Reading the changes in a minibinder against a ferredoxin

The target is a bacterial 2Fe-2S ferredoxin-type domain-containing protein.

Target sequence: MAELKVVDRDGIEHSIEGRTGISVMETLREVEWGVAAICGGMCSCATCHIYVEGDWMQRLPAPQPDEKELLQELSGYDPARSRLSCQVQFEESLSGLKVEIAPDE

Starting binder sequence: GHHFSIDSYIELHAKNFPPKAGRSKDVLREHLEIAMEHPELRREMRETFYEVLRVEDRRRIFRIFREFFTRPGKVVRAR

Predicted starting complex, target first:
């Protein structure tokens, strides 16, 4: 079991089973309080924007240049925490990953 | 490719933001099909399509698409 800890847009904390082998976005789009993921992970809609909490950011692979460039265009961008959840592959080694769903743009 | 349709919108979008997963175009289509049922959103979707055709800068193209998806009260969500 791999756990994903999520703070939704209302500030409510959830602990859910994260699906390994797919992106964090693909898990979060399945729950009612999650992300809309309108573009399906093509990095063009910002609806999968999350904040990665604590030291977890340093455990993730660095964002690719395309992701970083698009993140910088977001009004909610925080260089210390922002990721596009469609670009974060979930795996067992990330069990306990703690994220916050970013506000709508 | 010069006329507006759901198919041409998706292809124009994918040209600029290639999908990493095979379901990405299907997810986008689902949202666009809902938007096409609403005249105001359809009009904005068409305007977005033709505006993107006139622009080559990827950052501007990203902002044009994003503004359609994220406008308050106008965003169509799948749930």
């Amino acid at each position: 079991m791999a756990e994903l800890k999520v703070v939704d847009r209302d500030g409510i904390e959830h602990s859910i089973e994260g699906r390994t082998g797919i992106s964090v976005m693909e898990t979060l789009r399945e729950v009612e309080w999650g992300v809309a993921a309108i573009c399906g992970g093509m990095c063009s809609c910002a609806t999968c924007h999350i904040y990665v909490e604590g030291d977890w950011m340093q455990r993730l692979p660095a964002p690719q240049p395309d992701e970083k460039e698009l993140l910088q265009e977001l009004s909610g961008y925080d260089p210390a925490r922002s990721r596009l959840s469609c670009q974060v592959q979930f795996e067992e080694s990330l069990s306990g990953l703690k994220v916050e769903i970013a506000p709508d743009e | 490719g010069h006329h507006f349709s759901i198919d041409s919108y998706i292809e124009l979008h994918a040209k600029n933001f290639p999908p990493k997963a095979g379901r990405s175009k299907d997810v986008l289509r689902e949202h666009l099909e809902i938007a096409m049922e609403h005249p105001e959103l359809r009009r904005e979707m068409r305007e977005t399509f033709y505006e993107v055709l006139r622009v080559e800068d990827r950052r501007r193209i990203f902002r044009i698409f994003r503004e359609f998806f994220t406008r308050p009260g106008k965003v169509v969500r799948a749930r």

Nothing here is measured: all structures and outcomes come from a model that predicts protein structure.

What happens when the starting binder, our first reference, takes P18M in a loop and R59Q in helix 4?

Prediction: This candidate is less likely to bind, by the model. Neither version can be placed reliably on the target, so contacts offer no explanation. Both changes are dropped.

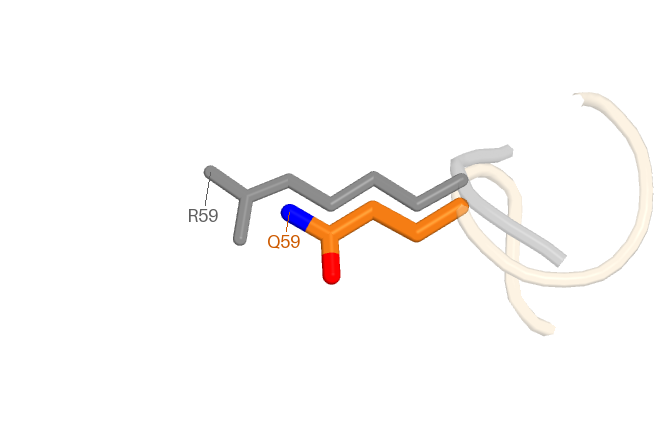
R59Q is shown with no target residue near enough to draw; close-ups use gray for the old side chain, orange for the new and blue for target residues. Each close-up shows one of several predicted models, with close polar atoms joined by dashes; the discussion ignores those that don't recur across predictions.

How does the starting binder respond to F69S in helix 4?

Prediction: The model makes binding less likely. A large aromatic side chain becomes small and polar, but without a dependable pose for either version, the cost cannot be traced to a contact. F69 stays.

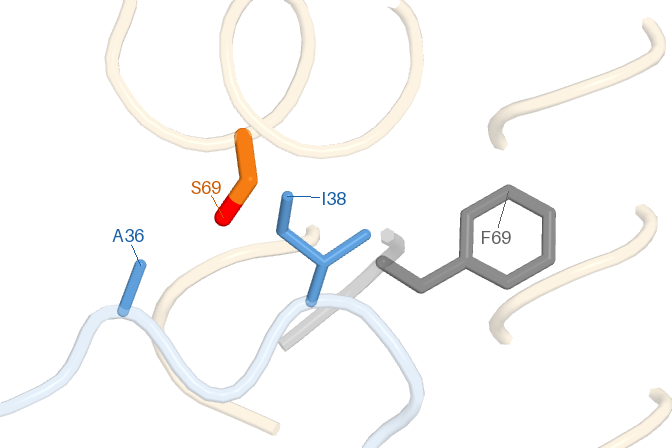
F69S is shown with target A36 and I38.

What about F62R and T70K, both in helix 4?

Prediction: The candidate is more likely to bind and becomes the reference. The binder now takes a definite position, with R62 resting against target S44 and forming a salt bridge to target E69. Its K70 makes no lasting contact. A positive side chain plausibly suits this acidic target helix better than phenylalanine, although the two changes share the credit.

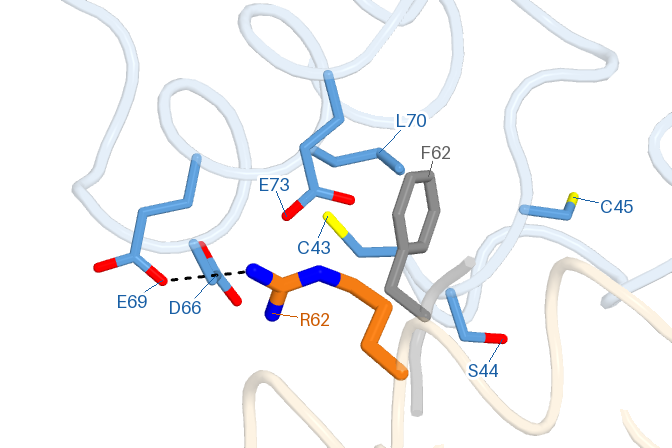
F62R is shown among target residues including S44, D66, E69, L70 and E73.

Does G73L, farther along helix 4, make a difference?

Prediction: Binding is about as likely as before. The leucine only grazes target I38, as the glycine does, so its added hydrophobic surface seems to go unused in this candidate. The reference is unchanged.

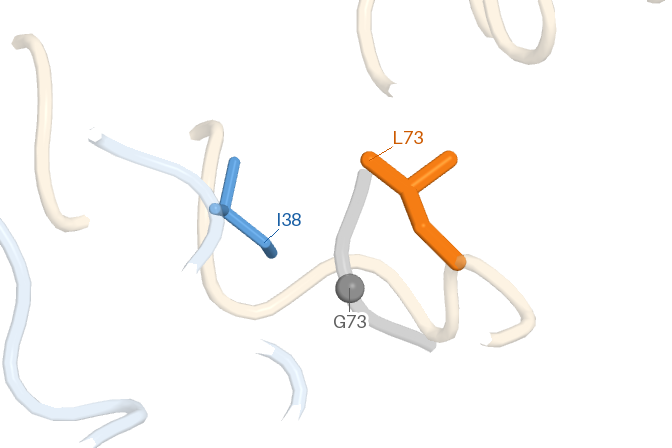
G73L is shown beside target I38.

What follows from A21S in a binder loop?

Prediction: By the model, this candidate is more likely to bind, and S21 is carried forward. Neither alanine nor serine holds a contact with the target. Elsewhere, binder R62 now packs against target E69, so the effect may be indirect, but the contacts at position 21 do not explain it.

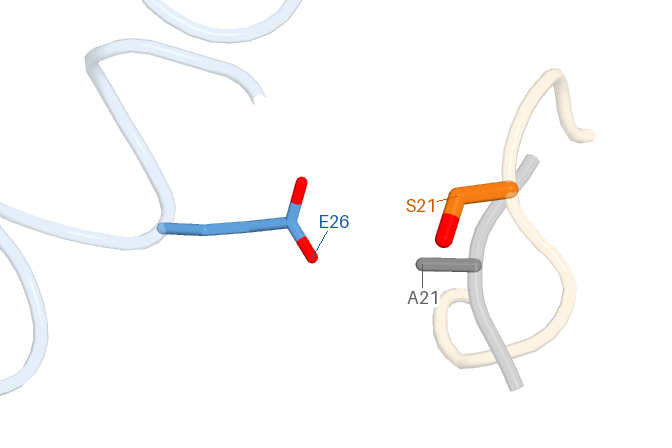
A21S is shown with target E26.

How does F17L, in the same loop, fare?

Prediction: Binding becomes far less likely. In the reference, F17 lies against target M42 and S44; with leucine, the binder has no reliable placement. Leucine is also hydrophobic, which suggests that the size or flat shape of the ring matters against this target loop. F17 is retained.

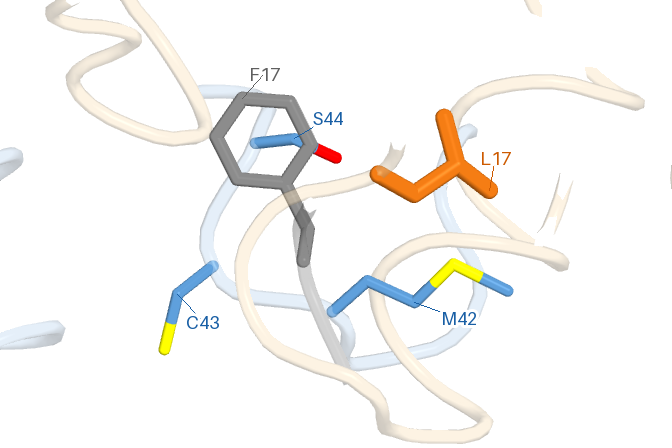
F17L is shown with target M42, C43 and S44.

What if that loop takes K20Q instead?

Prediction: The likelihood of binding hardly moves. Binder K20 forms a salt bridge with target D66 and a hydrogen bond to target Q87. Neutral glutamine keeps only the hydrogen bond, suggesting that this particular charge pair adds little. The reference keeps K20.

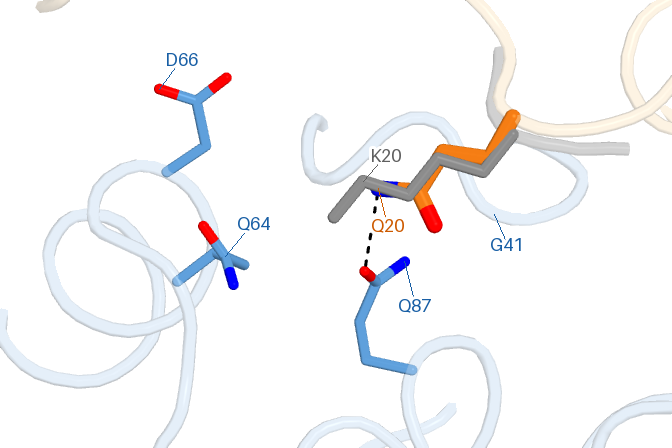
K20Q is shown with target G41, Q64, D66 and Q87.

What is the effect of pairing R58K with R66Y in helix 4?

Prediction: The pair leaves the candidate less likely to bind and is set aside. Binder R58 has a salt bridge to target E69, whereas lysine merely brushes target D66. Binder R66 pairs with target E73 and E105; tyrosine instead packs against target L70 and L74 and hydrogen-bonds to E105. Binder R62 also switches partners. The new packing may not repay the lost charge pairs, but neither change is tested alone.

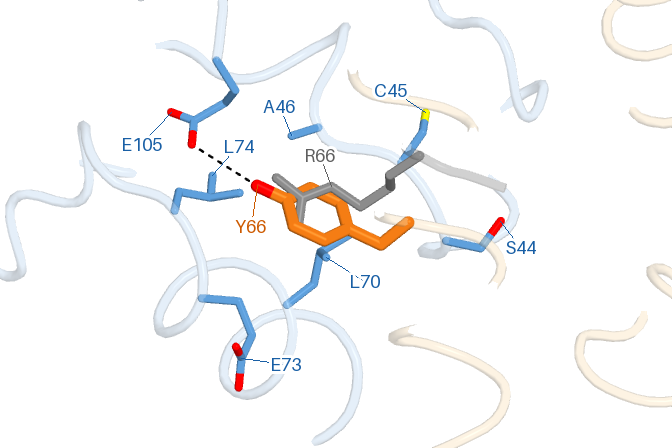
R66Y is shown with target residues including L70, E73, L74 and E105.

What does R43E do in helix 3?

Prediction: The model finds binding far less likely and no longer settles on a pose. Binder R43 has no persistent target contact, so the interface does not directly explain this. Reversing its charge might disturb the binder's fold or weaken its attraction to an acidic target. R43 stays.

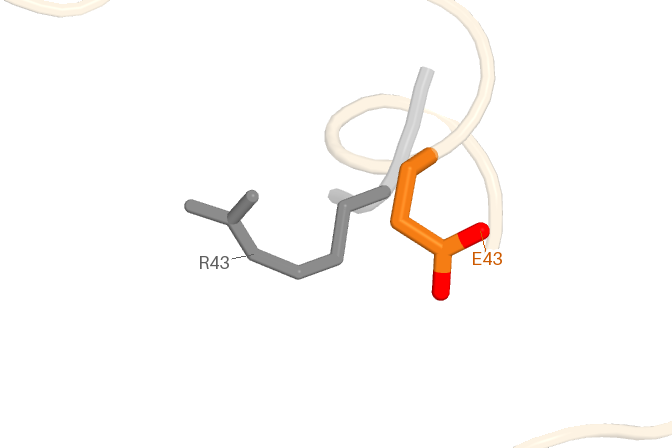
R43E is shown with no target residue close enough to draw.

How do K25Y in helix 2 and R59H in helix 4 work out together?

Prediction: This candidate is far less likely to bind, and both changes are discarded. In the reference, binder K25 packs against target M42 and binder R59 forms a salt bridge with target E69. The candidate cannot be placed with confidence. Histidine, shorter and mostly uncharged, would probably replace that bridge poorly, though the bulky tyrosine could also be responsible.

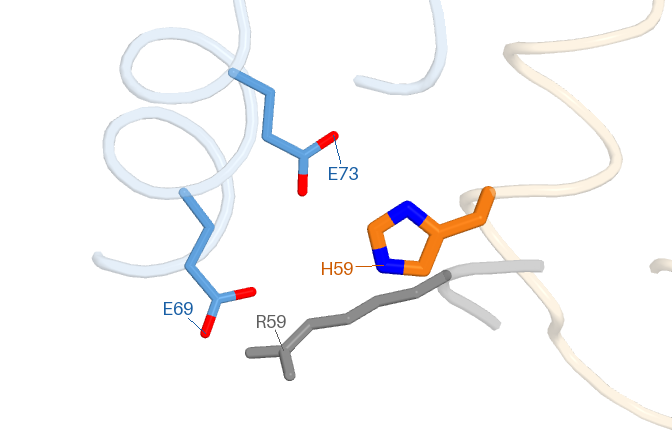
R59H is shown with target E69 and E73.

What happens with P72L and G73L together in helix 4?

Prediction: Binding is far more likely, by the model, and this candidate becomes the reference. Neither original residue holds a steady target contact. Now binder L72 lightly touches target I38, while binder L73 packs against target I38, T47 and D104. Binder L28 and F69 also gain contacts with target C39, and binder H31 hydrogen-bonds to the backbone of target I38, although binder S24 and R62 lose some contacts.

G73L alone makes little difference in an earlier reference. One reading is that removing proline, which disrupts helices, lets the neighboring leucine reach the target. Without a test of P72L alone, the gain belongs to the pair.

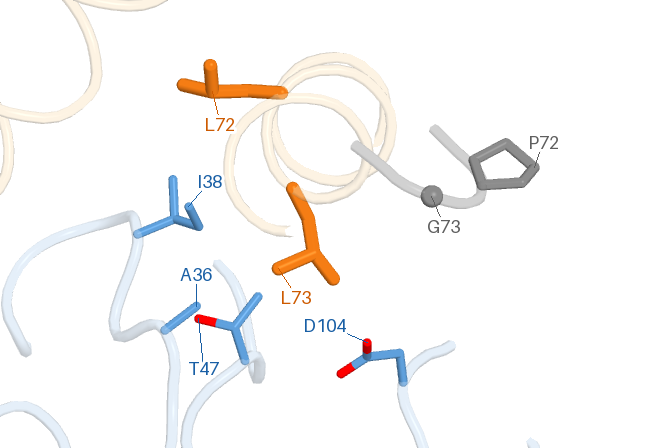
P72L and G73L are shown with target A36, I38, T47 and D104.

Where do R66K and F69L, also in helix 4, take this reference?

Prediction: They make it far less likely to bind and are not kept. Binder R66 packs against target C45 and pairs with target E105; lysine loses both and lies against target L70. Binder F69 covers target I38, C39, S44 and C45, while leucine reaches only I38 and C39. Preserving charge and hydrophobicity is apparently not enough, so reach or shape may matter at one or both positions.

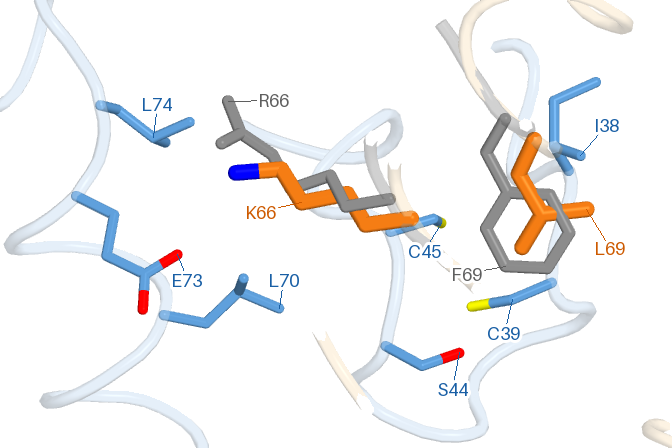
R66K and F69L are shown with target residues including I38, C39, S44, C45 and L70.

Does A14V in helix 1 alter the picture?

Prediction: The candidate is about equally likely to bind. Alanine and valine both just skim target M42, so the extra bulk seems to find little use. Binder R62 gains a hydrogen bond to the backbone of target C43 and a salt bridge to target D66, without evident benefit. A14 stays.

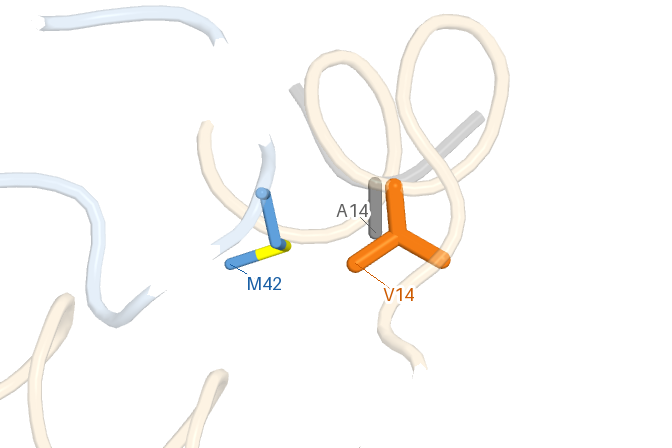
A14V is shown beside target M42.

What comes of E30N in helix 2?

Prediction: The model sees essentially the same chance of binding. Binder E30 forms a salt bridge with target R29, whereas asparagine makes no stable contact. Binder R62 again picks up target C43 and D66. Either the lost bridge contributes little or these contacts offset it. The reference keeps E30.

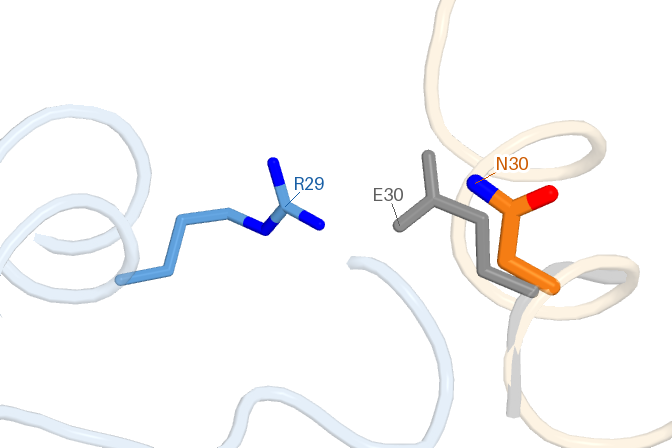
E30N is shown with target R29.

How does the binder respond to F17W in the loop and S24N in helix 2?

Prediction: It is less likely to bind, so neither change is adopted. Tryptophan retains phenylalanine's packing against target M42 and S44. Asparagine, like serine, touches target M42 and hydrogen-bonds to the backbone of target G40. The differences lie elsewhere: some contacts form, but binder R66, F69 and L73 lose target E105, S44 and T47, respectively. One or both larger side chains may shift how helix 4 sits.

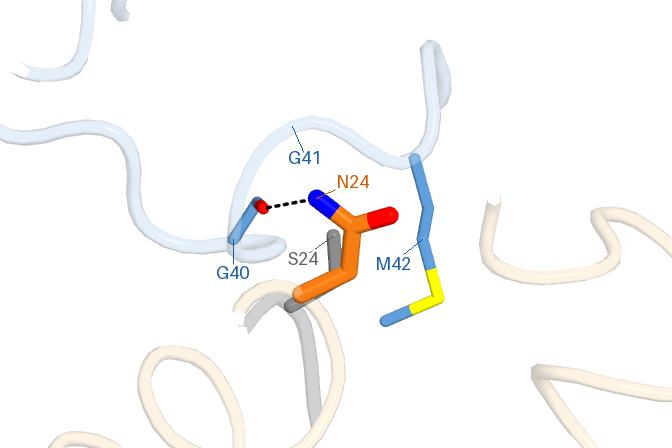
S24N is shown with target G40, G41 and M42.

What about R63Y with L73M in helix 4?

Prediction: Binding comes out less likely, and the reference stands. Binder R63 packs against target E73 and forms a salt bridge with it, while tyrosine finds no regular partner. Methionine keeps leucine's contacts with target I38, T47 and D104 and adds target A36. Losing the arginine is a plausible cause, although binder R62 and R66 now pair with target E73, and the more flexible methionine may carry its own cost.

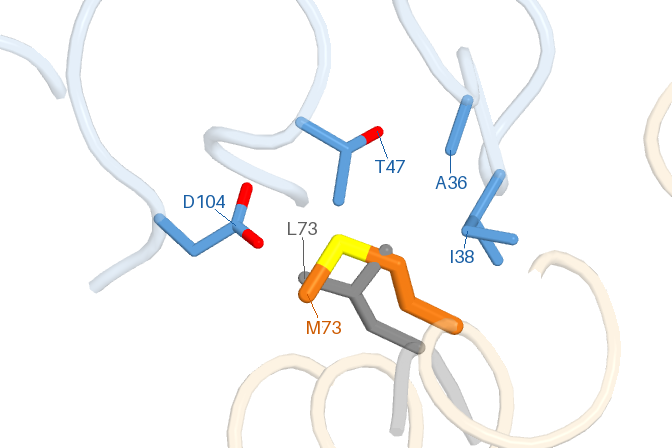
L73M is shown with target A36, I38, T47 and D104.

What results from H31R in helix 2 and F69T in helix 4?

Prediction: By the model, the candidate is far less likely to bind, and both changes are dropped. Binder H31 packs against target I38 and hydrogen-bonds to its backbone. Arginine keeps the packing, but moves the hydrogen bond to the backbone of target A36 and brings positive charge near target R29. At binder position 69, threonine retains target I38 but loses target C39, S44 and C45. Repulsion and reduced packing could both contribute.

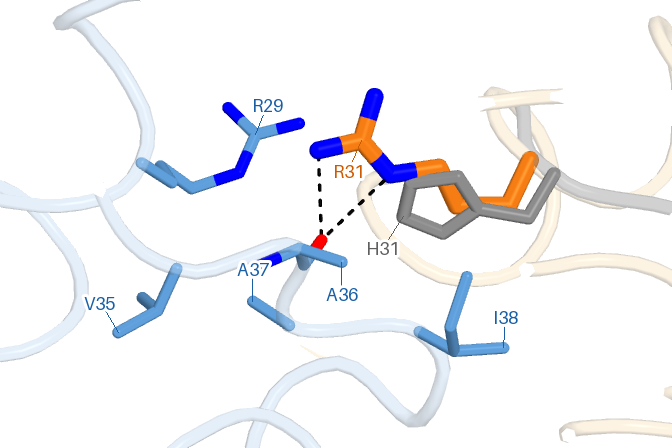
H31R is shown with target R29, V35, A36, A37 and I38.

The best design overall is the reference carrying A21S, F62R, T70K, P72L and G73L. It has a confidently predicted interface and, by the model, is far more likely to bind than the starting binder.

Final binder sequence: GHHFSIDSYIELHAKNFPPKSGRSKDVLREHLEIAMEHPELRREMRETFYEVLRVEDRRRIRRIFREFFKRLLKVVRAR

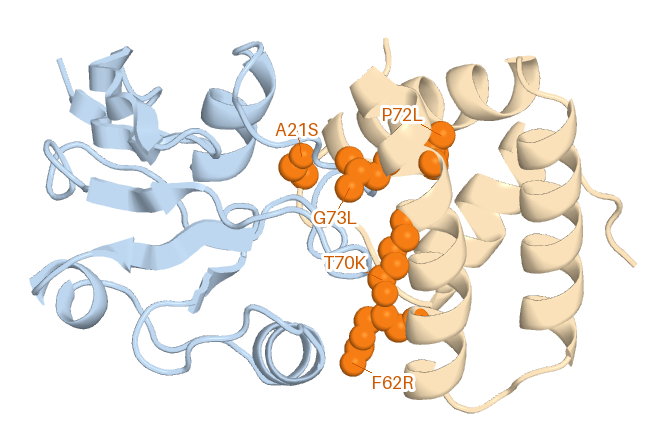
The whole final complex is shown with the target pale blue, the binder pale orange and the side chains that differ from the start as orange spheres.

The predictions favor a binder that covers the target loop from I38 to T47 with well-fitted hydrophobic side chains. Phenylalanine is preferred at binder positions 17 and 69: every candidate replacing either fares worse, though several carry a second change. Leucine at binder position 73 extends this packing when accompanied by leucine at 72. Binder S24 and H31 supply compact hydrogen-bonding groups for the target loop's backbone.

Beside that patch, the predictions favor arginines at binder positions 58, 62, 63 and 66, facing target D66, E69, E73 and E105, although this evidence comes from paired changes. They also favor binder S21 and R43, despite their lack of steady target contacts, while binder positions 14, 20 and 30 tolerate the changes tried. The candidates they disfavor shrink the phenylalanines, replace the helix 4 arginines, enlarge binder positions 17 and 24 together, or reverse the charge at binder position 43.